Biochemist: The target is a histidine phosphotransferase ChpT C-terminal domain-containing protein from Rhodospirillales, or possibly one domain of it.

Target sequence: MVDQPENALDIRFAELLCARLCHDMAGAVGAAAAGAELLEDGFDAETAKMVSDSAGGAVARLKLFRAAFGPAGPEQSTQTVRDLCASYLDAAAASGGGKLVLGWTCGRDRLDGEAARLVLNLVLLARDALPRGGTVDVTIDAASRLDRAGVSVEFRGQGARLDDQTMRCLSEQSLPDGPREAQAWLTGKLVRKIGARTEVVTGENHGRIST

Starting minibinder: SNDFESEVPGVTVIVRGGRVRARVRDDDYDLVFEGGFNYEEGSDDSDRELIELAERLIEEVEAEPKIDGYNRLALVLALKRVIRRARFRIAARQ

A model of the two together, with the target as the first chain:
């Protein structure tokens, strides 16, 4: 009665992605809940604003994770995808660790669902690589090319780093052991699904993931 | 009594008798902020001491560089709830 390796991997992957989602949502939801409880003991405008801001942060995170982890959606404007990224990075900066600035260079007005999902997942990897904040620069070429999606992200900031296990999971050379690695592994699967490949270049306080 | 308990993700605040314990936990840290005071049931002086202690704990939480912004906020809001309830008890005895 032993689970087959493939079944065990599927369950573990689902558990790790769920853990990533729950962990990333927990802070903003908890702050909103704590503020709401305080308001039950008496209203004040400052607390009400903190609840509104925390709930807004939770909404921004949920919208990004739903689009990044869920099935590819319909074709949409690149501005919509940029707005999801910007809102997520603003919410991530509000939880501490420093300011996050989004740069956006896009040669297309619209993105199909798989390209949009890939962009969102690359932004998640860049955010995870910036524990003290910094810049996240997304570049989307006017068209995909042979074996390339035409999507890249550059991250730069104090202490910026993609660790080796994350990079191995991104290139599908290792199975994920943790929630962040599971998200990297998912990203690798998305790149393969598009028929593209991943190139990672890292240096002191910066890196680039090209697809 | 002054018993109090609040729990949200990653954050727990408990008041029992003359003790306040505030814990915040995440992947990178597990921190406890706590202290004691001279508890006496029904006493305005006891509730004032609780308020002063909770205010000091808020200052410690706000000064702690390891806590992220949302967990810090949740912990501060829970401690403010302790203060608000103590103030209400004092007002109700007038």
């Amino acid at each position: 009665m032993v689970d087959q390796p493939e079944n065990a991997l599927d369950i573990r992957f689902a558990e790790l992605l769920c853990a990533r989602l729950c962990h990333d949502m927990a802070g903003a939801v908890g702050a909103a809940a704590a503020g709401a409880e305080l308001l039950e003991d008496g209203f004040d405008a400052e607390t009400a604003k903190m609840v509104s801001d925390s709930a807004g942060g939770a909404v921004a995170r949920l919208k990004l994770f739903r689009a990044a982890f869920g099935p590819a959606g319909p074709e949409q404007s690149t501005q919509t995808v940029r707005d999801l990224c910007a809102s997520y990075l603003d919410a991530a900066a509000a939880s501490g660790g420093g300011k996050l600035v989004l740069g956006w260079t896009c040669g297309r007005d619209r993105l199909d669902g798989e390209a949009a999902r890939l962009v969102l997942n690359l932004v998640l990897l860049a955010r995870d690589a910036l524990p003290r904040g910094g810049t996240v620069d997304v570049t989307i070429d006017a068209a995909s090319r042979l074996d390339r999606a035409g999507v890249s992200v550059e991250f730069r900031g104090q202490g910026a780093r993609l660790d080796d296990q994350t990079m191995r999971c991104l290139s599908e050379q290792s199975l994920p052991d943790g929630p962040r690695e599971a998200q990297a592994w998912l990203t690798g699967k998305l790149v393969r699904k598009i028929g593209a490949r991943t190139e990672v270049v890292t240096g002191e306080n910066h890196g680039r993931i090209s697809t | 009594s002054n018993d109090f308990e609040s729990e949200v993700p990653g954050v727990t605040v408990i008041v029992r008798g003359g003790r306040v314990r505030a814990r915040v936990r995440d992947d990178d840290y597990d921190l406890v902020f706590e202290g004691g005071f001279n508890y006496e049931e029904g006493s305005d002086d006891s509730d004032r001491e609780l308020i002063e202690l909770a205010e000091r704990l808020i200052e410690e939480v706000e000064a702690e560089p390891k806590i992220d912004g949302y967990n810090r906020l949740a912990l501060v809001l829970a401690l403010k709830r302790v203060i608000r309830r103590a103030r209400f008890r004092i007002a109700a005895r007038q």

All structures and outcomes here are computed predictions, not measurements.

The first candidate is S6A/D26N/L77Y. The binder's Ser6 and Asp26 hydrogen-bond to the target's Glu37 and His23, respectively, and its Leu77 rests on target Ala34 and Gly35. Would this beat the starting design, our baseline?

Structural biologist: Probably not; it is predicted to fall far short, with no reliable binding pose. Alanine cannot keep serine's hydrogen bond, asparagine drops a charge, and tyrosine may put a hydroxyl in nonpolar surroundings. Any of these could contribute.

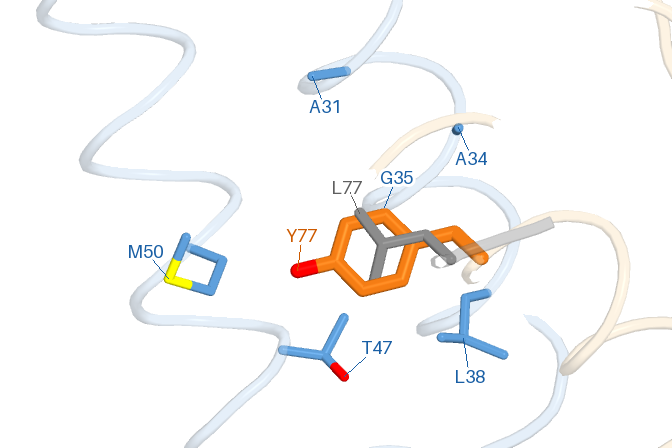
L77Y near target Ala34, Gly35 and Leu38, with the old side chain gray, the new one orange and target residues blue. Throughout, dashed lines are the polar contacts of just the one model drawn; the discussion ignores those that don't recur across predictions.

Biochemist: The binder's loop residue Pro9 touches target Ala26 and Gly30, while its Arg85 forms a salt bridge with target Asp41. Does P9F/R85N give the target a stronger partner?

Structural biologist: No, a far weaker one than the baseline, by prediction. No convincing complex emerges. Asparagine is short and neutral, so losing the salt bridge is a plausible cause, though the two changes aren't separated.

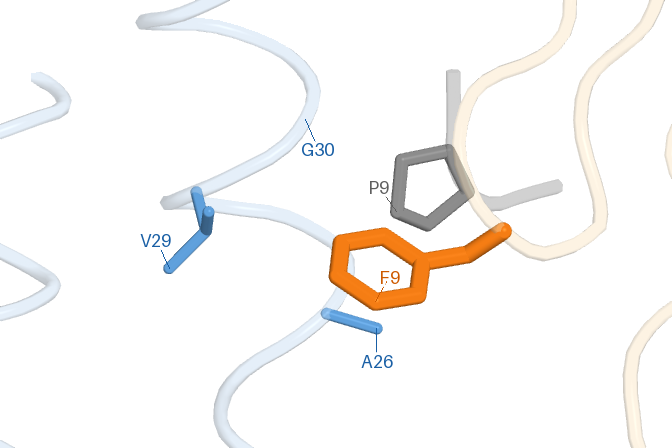
P9F beside target Ala26, Val29 and Gly30.

Biochemist: Binder Tyr70 lies against target Gly27, Ala28, Ser54 and Ser95. Binder Arg84 packs on target Leu38, Asp41 and Gly42, hydrogen-bonds to the Leu38 and Gly42 backbone, and pairs with Asp44. Any binding penalty from Y70F/R84Y?

Structural biologist: Yes, a large predicted penalty, and the binder's placement becomes uncertain. Phenylalanine keeps the ring and loses only the hydroxyl. Tyrosine at 84 cannot reproduce arginine's charge and multiple hydrogen bonds, which may be the greater disruption.

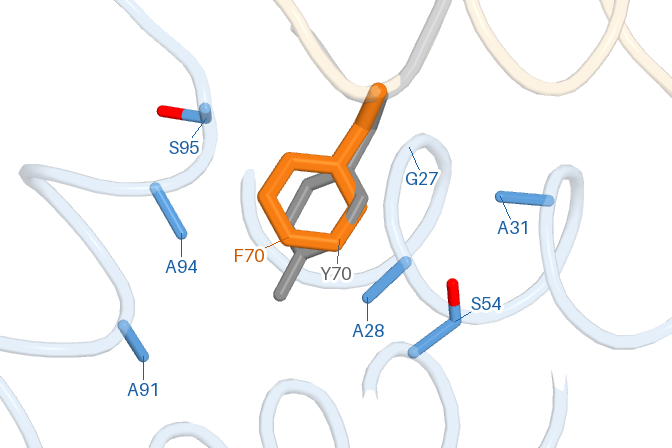
Y70F laid onto the baseline pose, near target Gly27, Ala28, Ser54 and Ser95.

Biochemist: D27E/R84K keeps both charges while changing that same arginine and the binder's loop residue Asp27, which hydrogen-bonds to target His23. Claim: it binds about as well as the baseline. True or false?

Structural biologist: False; it is predicted to bind worse. Glu27 touches target His23 without the hydrogen bond. Lys84 still contacts target Leu38 and Asp41 and bonds to the Gly42 backbone, but loses the Leu38 hydrogen bond and the Asp44 salt bridge. Charge alone seems insufficient: arginine's broad guanidinium group can reach more partners than lysine's single amine.

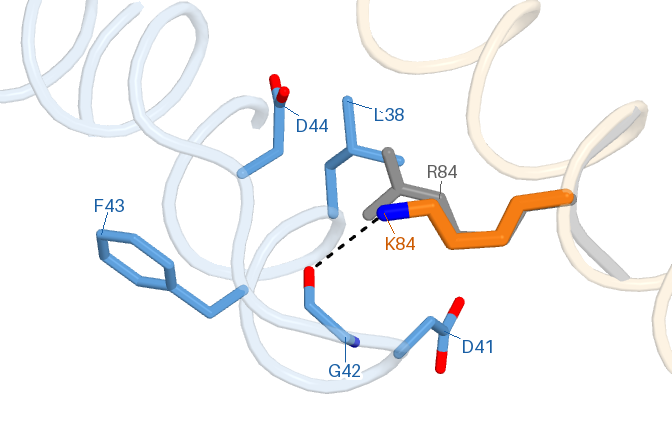
R84K with target Leu38, Asp41, Gly42 and Asp44.

Biochemist: D26E/D68E lengthens two binder aspartates: Asp26, on a strand and bonded to target His23, and Asp68, in a loop and just grazing target Ser95. Would that outdo the baseline?

Structural biologist: Probably not; the prediction is far worse and gives no trustworthy pose. An extra methylene might push the carboxylate at 26 out of hydrogen-bonding position, but an effect from 68 can't be excluded.

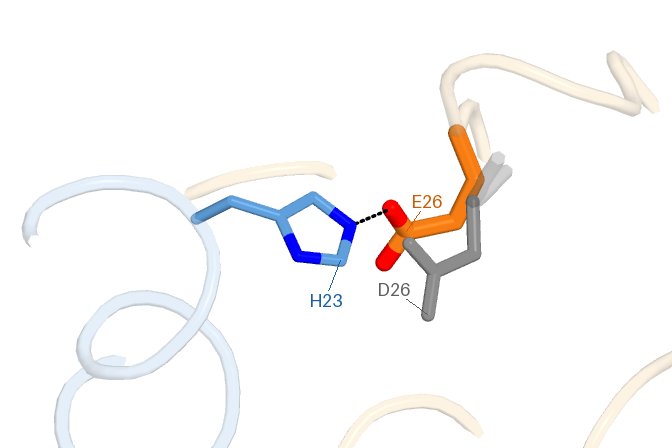
D26E next to target His23.

Biochemist: Binder Asp27 bonds to target His23. On the binder's second helix, Leu73 touches target Ala31 and Met50, and Lys80 touches target Leu38. Is D27A/L73I/K80L a stronger partner?

Structural biologist: No, it's expected to be much weaker, without a dependable docking arrangement. Alanine gives up the hydrogen bond, isoleucine branches closer to the helix backbone, and leucine removes a charge. Their separate costs are unknown.

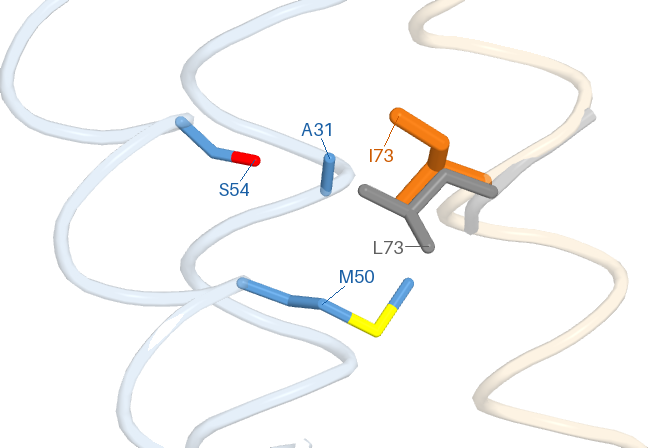
L73I near target Ala31, Met50 and Ser54.

Biochemist: Is there a cost to D68F/Y70H/R84K? It replaces the binder's Asp68 at the edge of target Ser95, its Tyr70 over target Gly27 and Ala28, and its Arg84 by target Asp44.

Structural biologist: Yes, a heavy one in the prediction, which finds no secure pose. The earlier candidate with Lys84 still docks, so suspicion falls on the other two changes. Histidine is smaller and more polar than tyrosine and may cover that patch poorly.

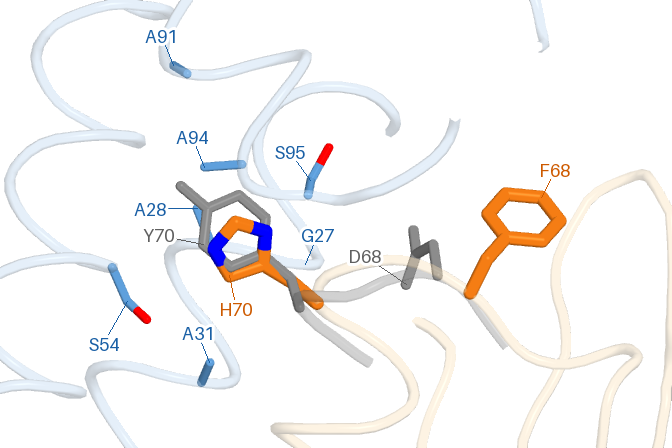
Y70H and D68F, with target Gly27, Ala28, Ser54 and Ser95.

Biochemist: L77N/R85K changes the binder's leucine over target Ala34 and Gly35 and its arginine paired with target Asp41. True or false: it roughly matches the baseline?

Structural biologist: False; computed binding is far worse, and the pose is unresolved. Lysine could in principle keep the salt bridge. Asparagine puts an amide against a largely nonpolar surface, probably a poor exchange for leucine.

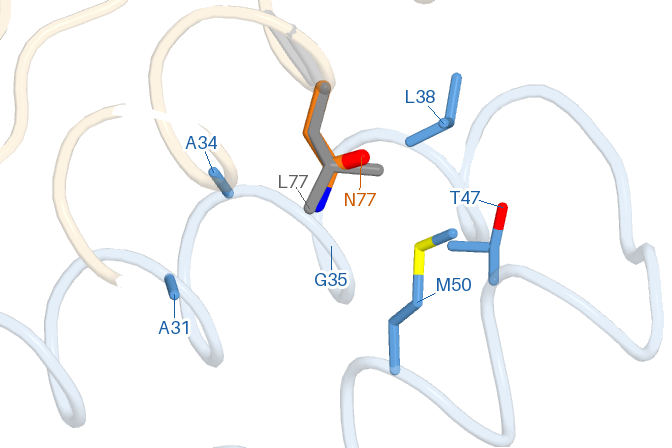
L77N placed on the baseline pose, near target Ala34, Gly35 and Leu38.

Biochemist: D27N/D68S/L77N alters the binder's contacts with target His23, Ser95 and the Ala34–Gly35 patch, respectively. If built, would it beat the baseline?

Structural biologist: Probably not; it trails badly in the prediction, again with no credible complex. Both candidates containing Asn77 behave this way, which fits a need for a hydrophobic residue there, though neither isolates it.

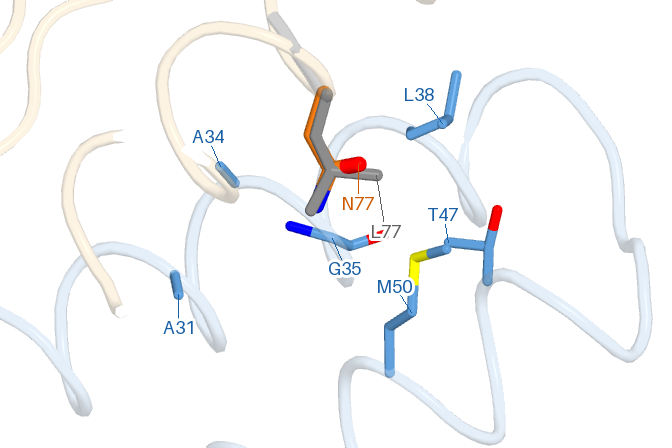
L77N overlaid on the baseline pose, with target Ala31, Ala34, Gly35 and Met50.

Biochemist: Binder Gly69 makes a backbone-to-backbone hydrogen bond with target Ser95, and binder Leu73 meets target Ala31 and Met50. Does G69Y/L73W make a stronger partner?

Structural biologist: No, a far weaker one is predicted, and its position on the target is unclear. Glycine lets two backbones approach closely, so tyrosine may force them apart. Tryptophan may also fit poorly where leucine sits.

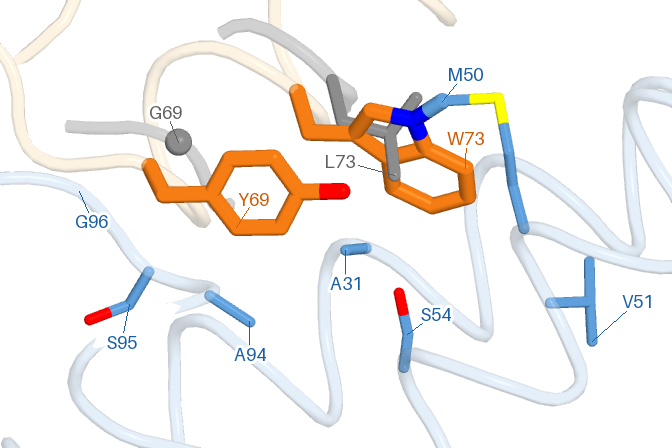
L73W and G69Y near target Ala31, Met50, Ser54 and Ser95.

Biochemist: Binder Tyr70 covers target Gly27, Ala28, Ser54 and Ser95. Binder Arg81 packs against target Glu37 and Leu38 and forms salt bridges with Glu37 and Asp41. Any penalty from Y70T/R81Y?

Structural biologist: Yes, a severe predicted one, with no well-defined pose. Threonine is too small to span tyrosine's patch, and Tyr81 cannot make either salt bridge. Either loss could explain it.

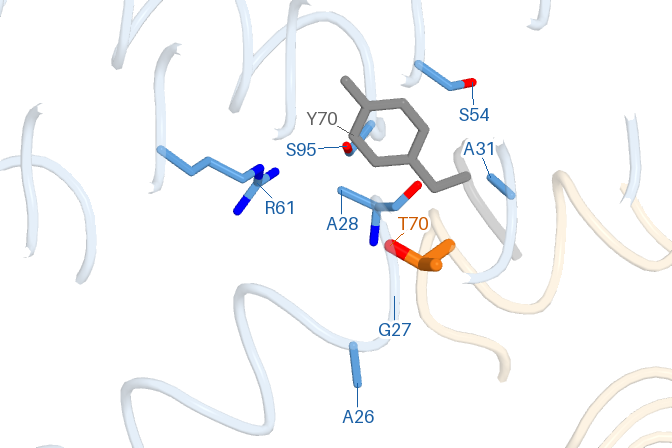
Y70T near target Gly27, Ala28, Ser54 and Ser95.

Biochemist: P9F/L77F replaces binder Pro9, over target Ala26 and Gly30, and binder Leu77, over target Ala34 and Gly35. Claim: it and the baseline bind about equally.

Structural biologist: False; it is predicted to bind better and becomes the baseline. Phe9 keeps proline's contacts and adds target Val29. Phe77 keeps leucine's and adds target Leu38, Thr47 and Met50. Small alanines and glycines probably leave room for rings to lie against the target helix. That seems to outweigh losing the hydrogen bonds from binder Ser6 and Asp27, and binder Arg84's packing on target Gly42.

Neither change earns sole credit. Still, Phe9 is evidently tolerated, which points toward R85N in the earlier pairing. The earlier Tyr77 candidate may have suffered from its hydroxyl or its companion changes, since a ring fits here.

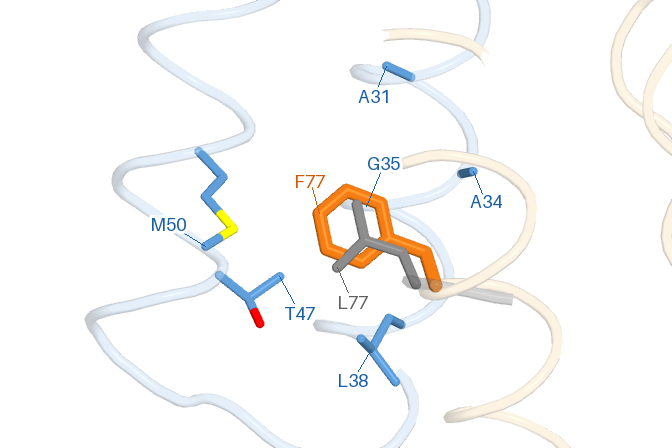
L77F among target Ala34, Gly35, Leu38, Thr47 and Met50.

Biochemist: Next is V8T/V76I/F88M. Binder Val8, on the first strand, touches target Gly30, while Val76 and Phe88, on its second helix, have no steady target contact. Would this beat the new baseline?

Structural biologist: Most likely, yes; predicted binding improves, and all three changes carry forward. Thr8 only brushes target Gly30, Met88 just reaches target Asp41, and Ile76 has no consistent contact. Binder Arg84 regains its packing on target Gly42. These small shifts don't clearly explain the gain.

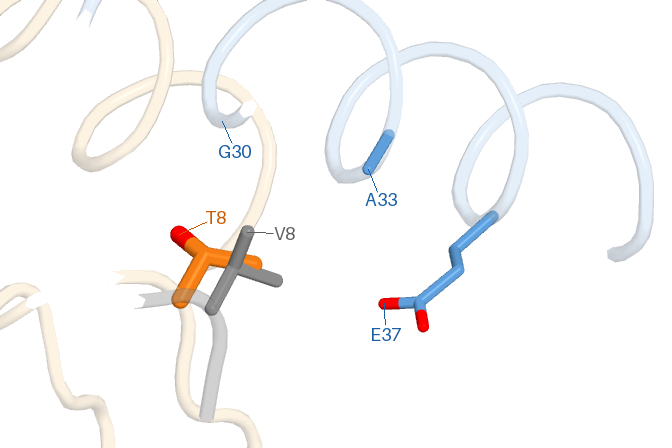
V8T near target Gly30, Ala33 and Glu37.

Biochemist: Arg48 and Glu55, on the binder's first helix, make no lasting contact with the target. Does R48K/E55D give a stronger partner?

Structural biologist: No, an equivalent one by prediction, so the baseline stays. The new residues also stay off the target, and preserving charge away from the interface probably disturbs little.

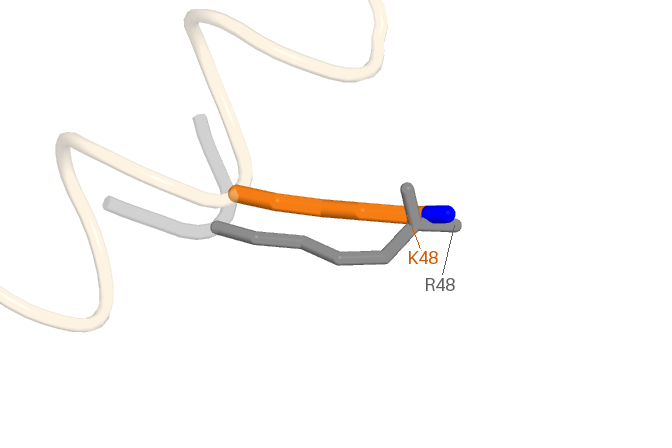
R48K, with no target residue close enough to be drawn.

Biochemist: Glu7 on the binder's first strand and Ala78 on its second helix also lack steady target contacts. Any penalty from E7S/A78M?

Structural biologist: None; it's a predicted bonus, and this becomes the baseline. Met78 reaches target Ala34. Ser7 makes no steady contact, but neighboring Ser6 recovers its hydrogen bond to target Glu37. Methionine may extend the hydrophobic patch beside binder Phe77, and dropping a glutamate may ease repulsion from the target's acidic residues. The contributions can't be separated.

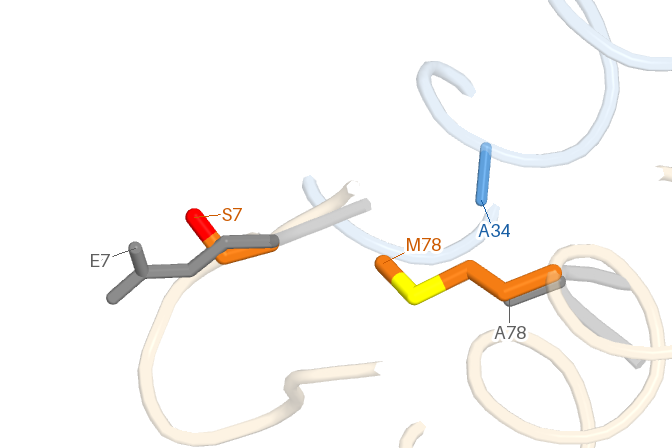
A78M and E7S, with target Ala34.

Biochemist: Which design is best overall?

Structural biologist: That last one, carrying E7S/V8T/P9F/V76I/L77F/A78M/F88M. It is predicted to bind far better than the start, with a confidently modelled interface.

Final sequence: SNDFESSTFGVTVIVRGGRVRARVRDDDYDLVFEGGFNYEEGSDDSDRELIELAERLIEEVEAEPKIDGYNRLALIFMLKRVIRRARMRIAARQ

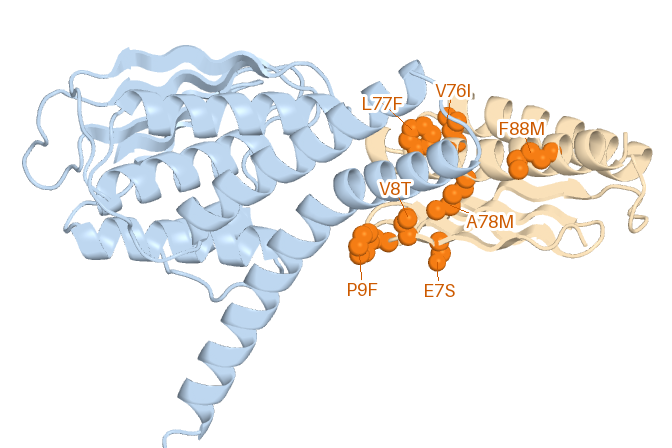
The final complex, with the target pale blue, the binder pale orange and side chains that differ from the start as orange spheres.

Biochemist: So what does this target want from a binder?

Structural biologist: The predictions favor broad hydrophobic coverage of the alanine- and glycine-rich helix running from target Ala26 to Gly35. The binder supplies Phe9, Tyr70 and Phe77 as rings, with Leu73 and Met78 alongside and Lys80 against target Leu38.

They also favor keeping binder Arg81, Arg84 and Arg85 opposite the target's acidic Glu37, Asp41 and Asp44, with Arg84 bonding to the backbone as well. Three smaller binder residues supply hydrogen bonds: Ser6 to target Glu37, Asp26 to target His23, and Gly69, through its backbone, to target Ser95.

The predictions argue against asparagine at binder position 77, added bulk at 69, and replacing Asp26, Tyr70, Leu73 or those arginines, even with close relatives. Every candidate combines changes, so those warnings are inferences. The favored approach is to keep the charged contacts and extend the nonpolar packing beside them.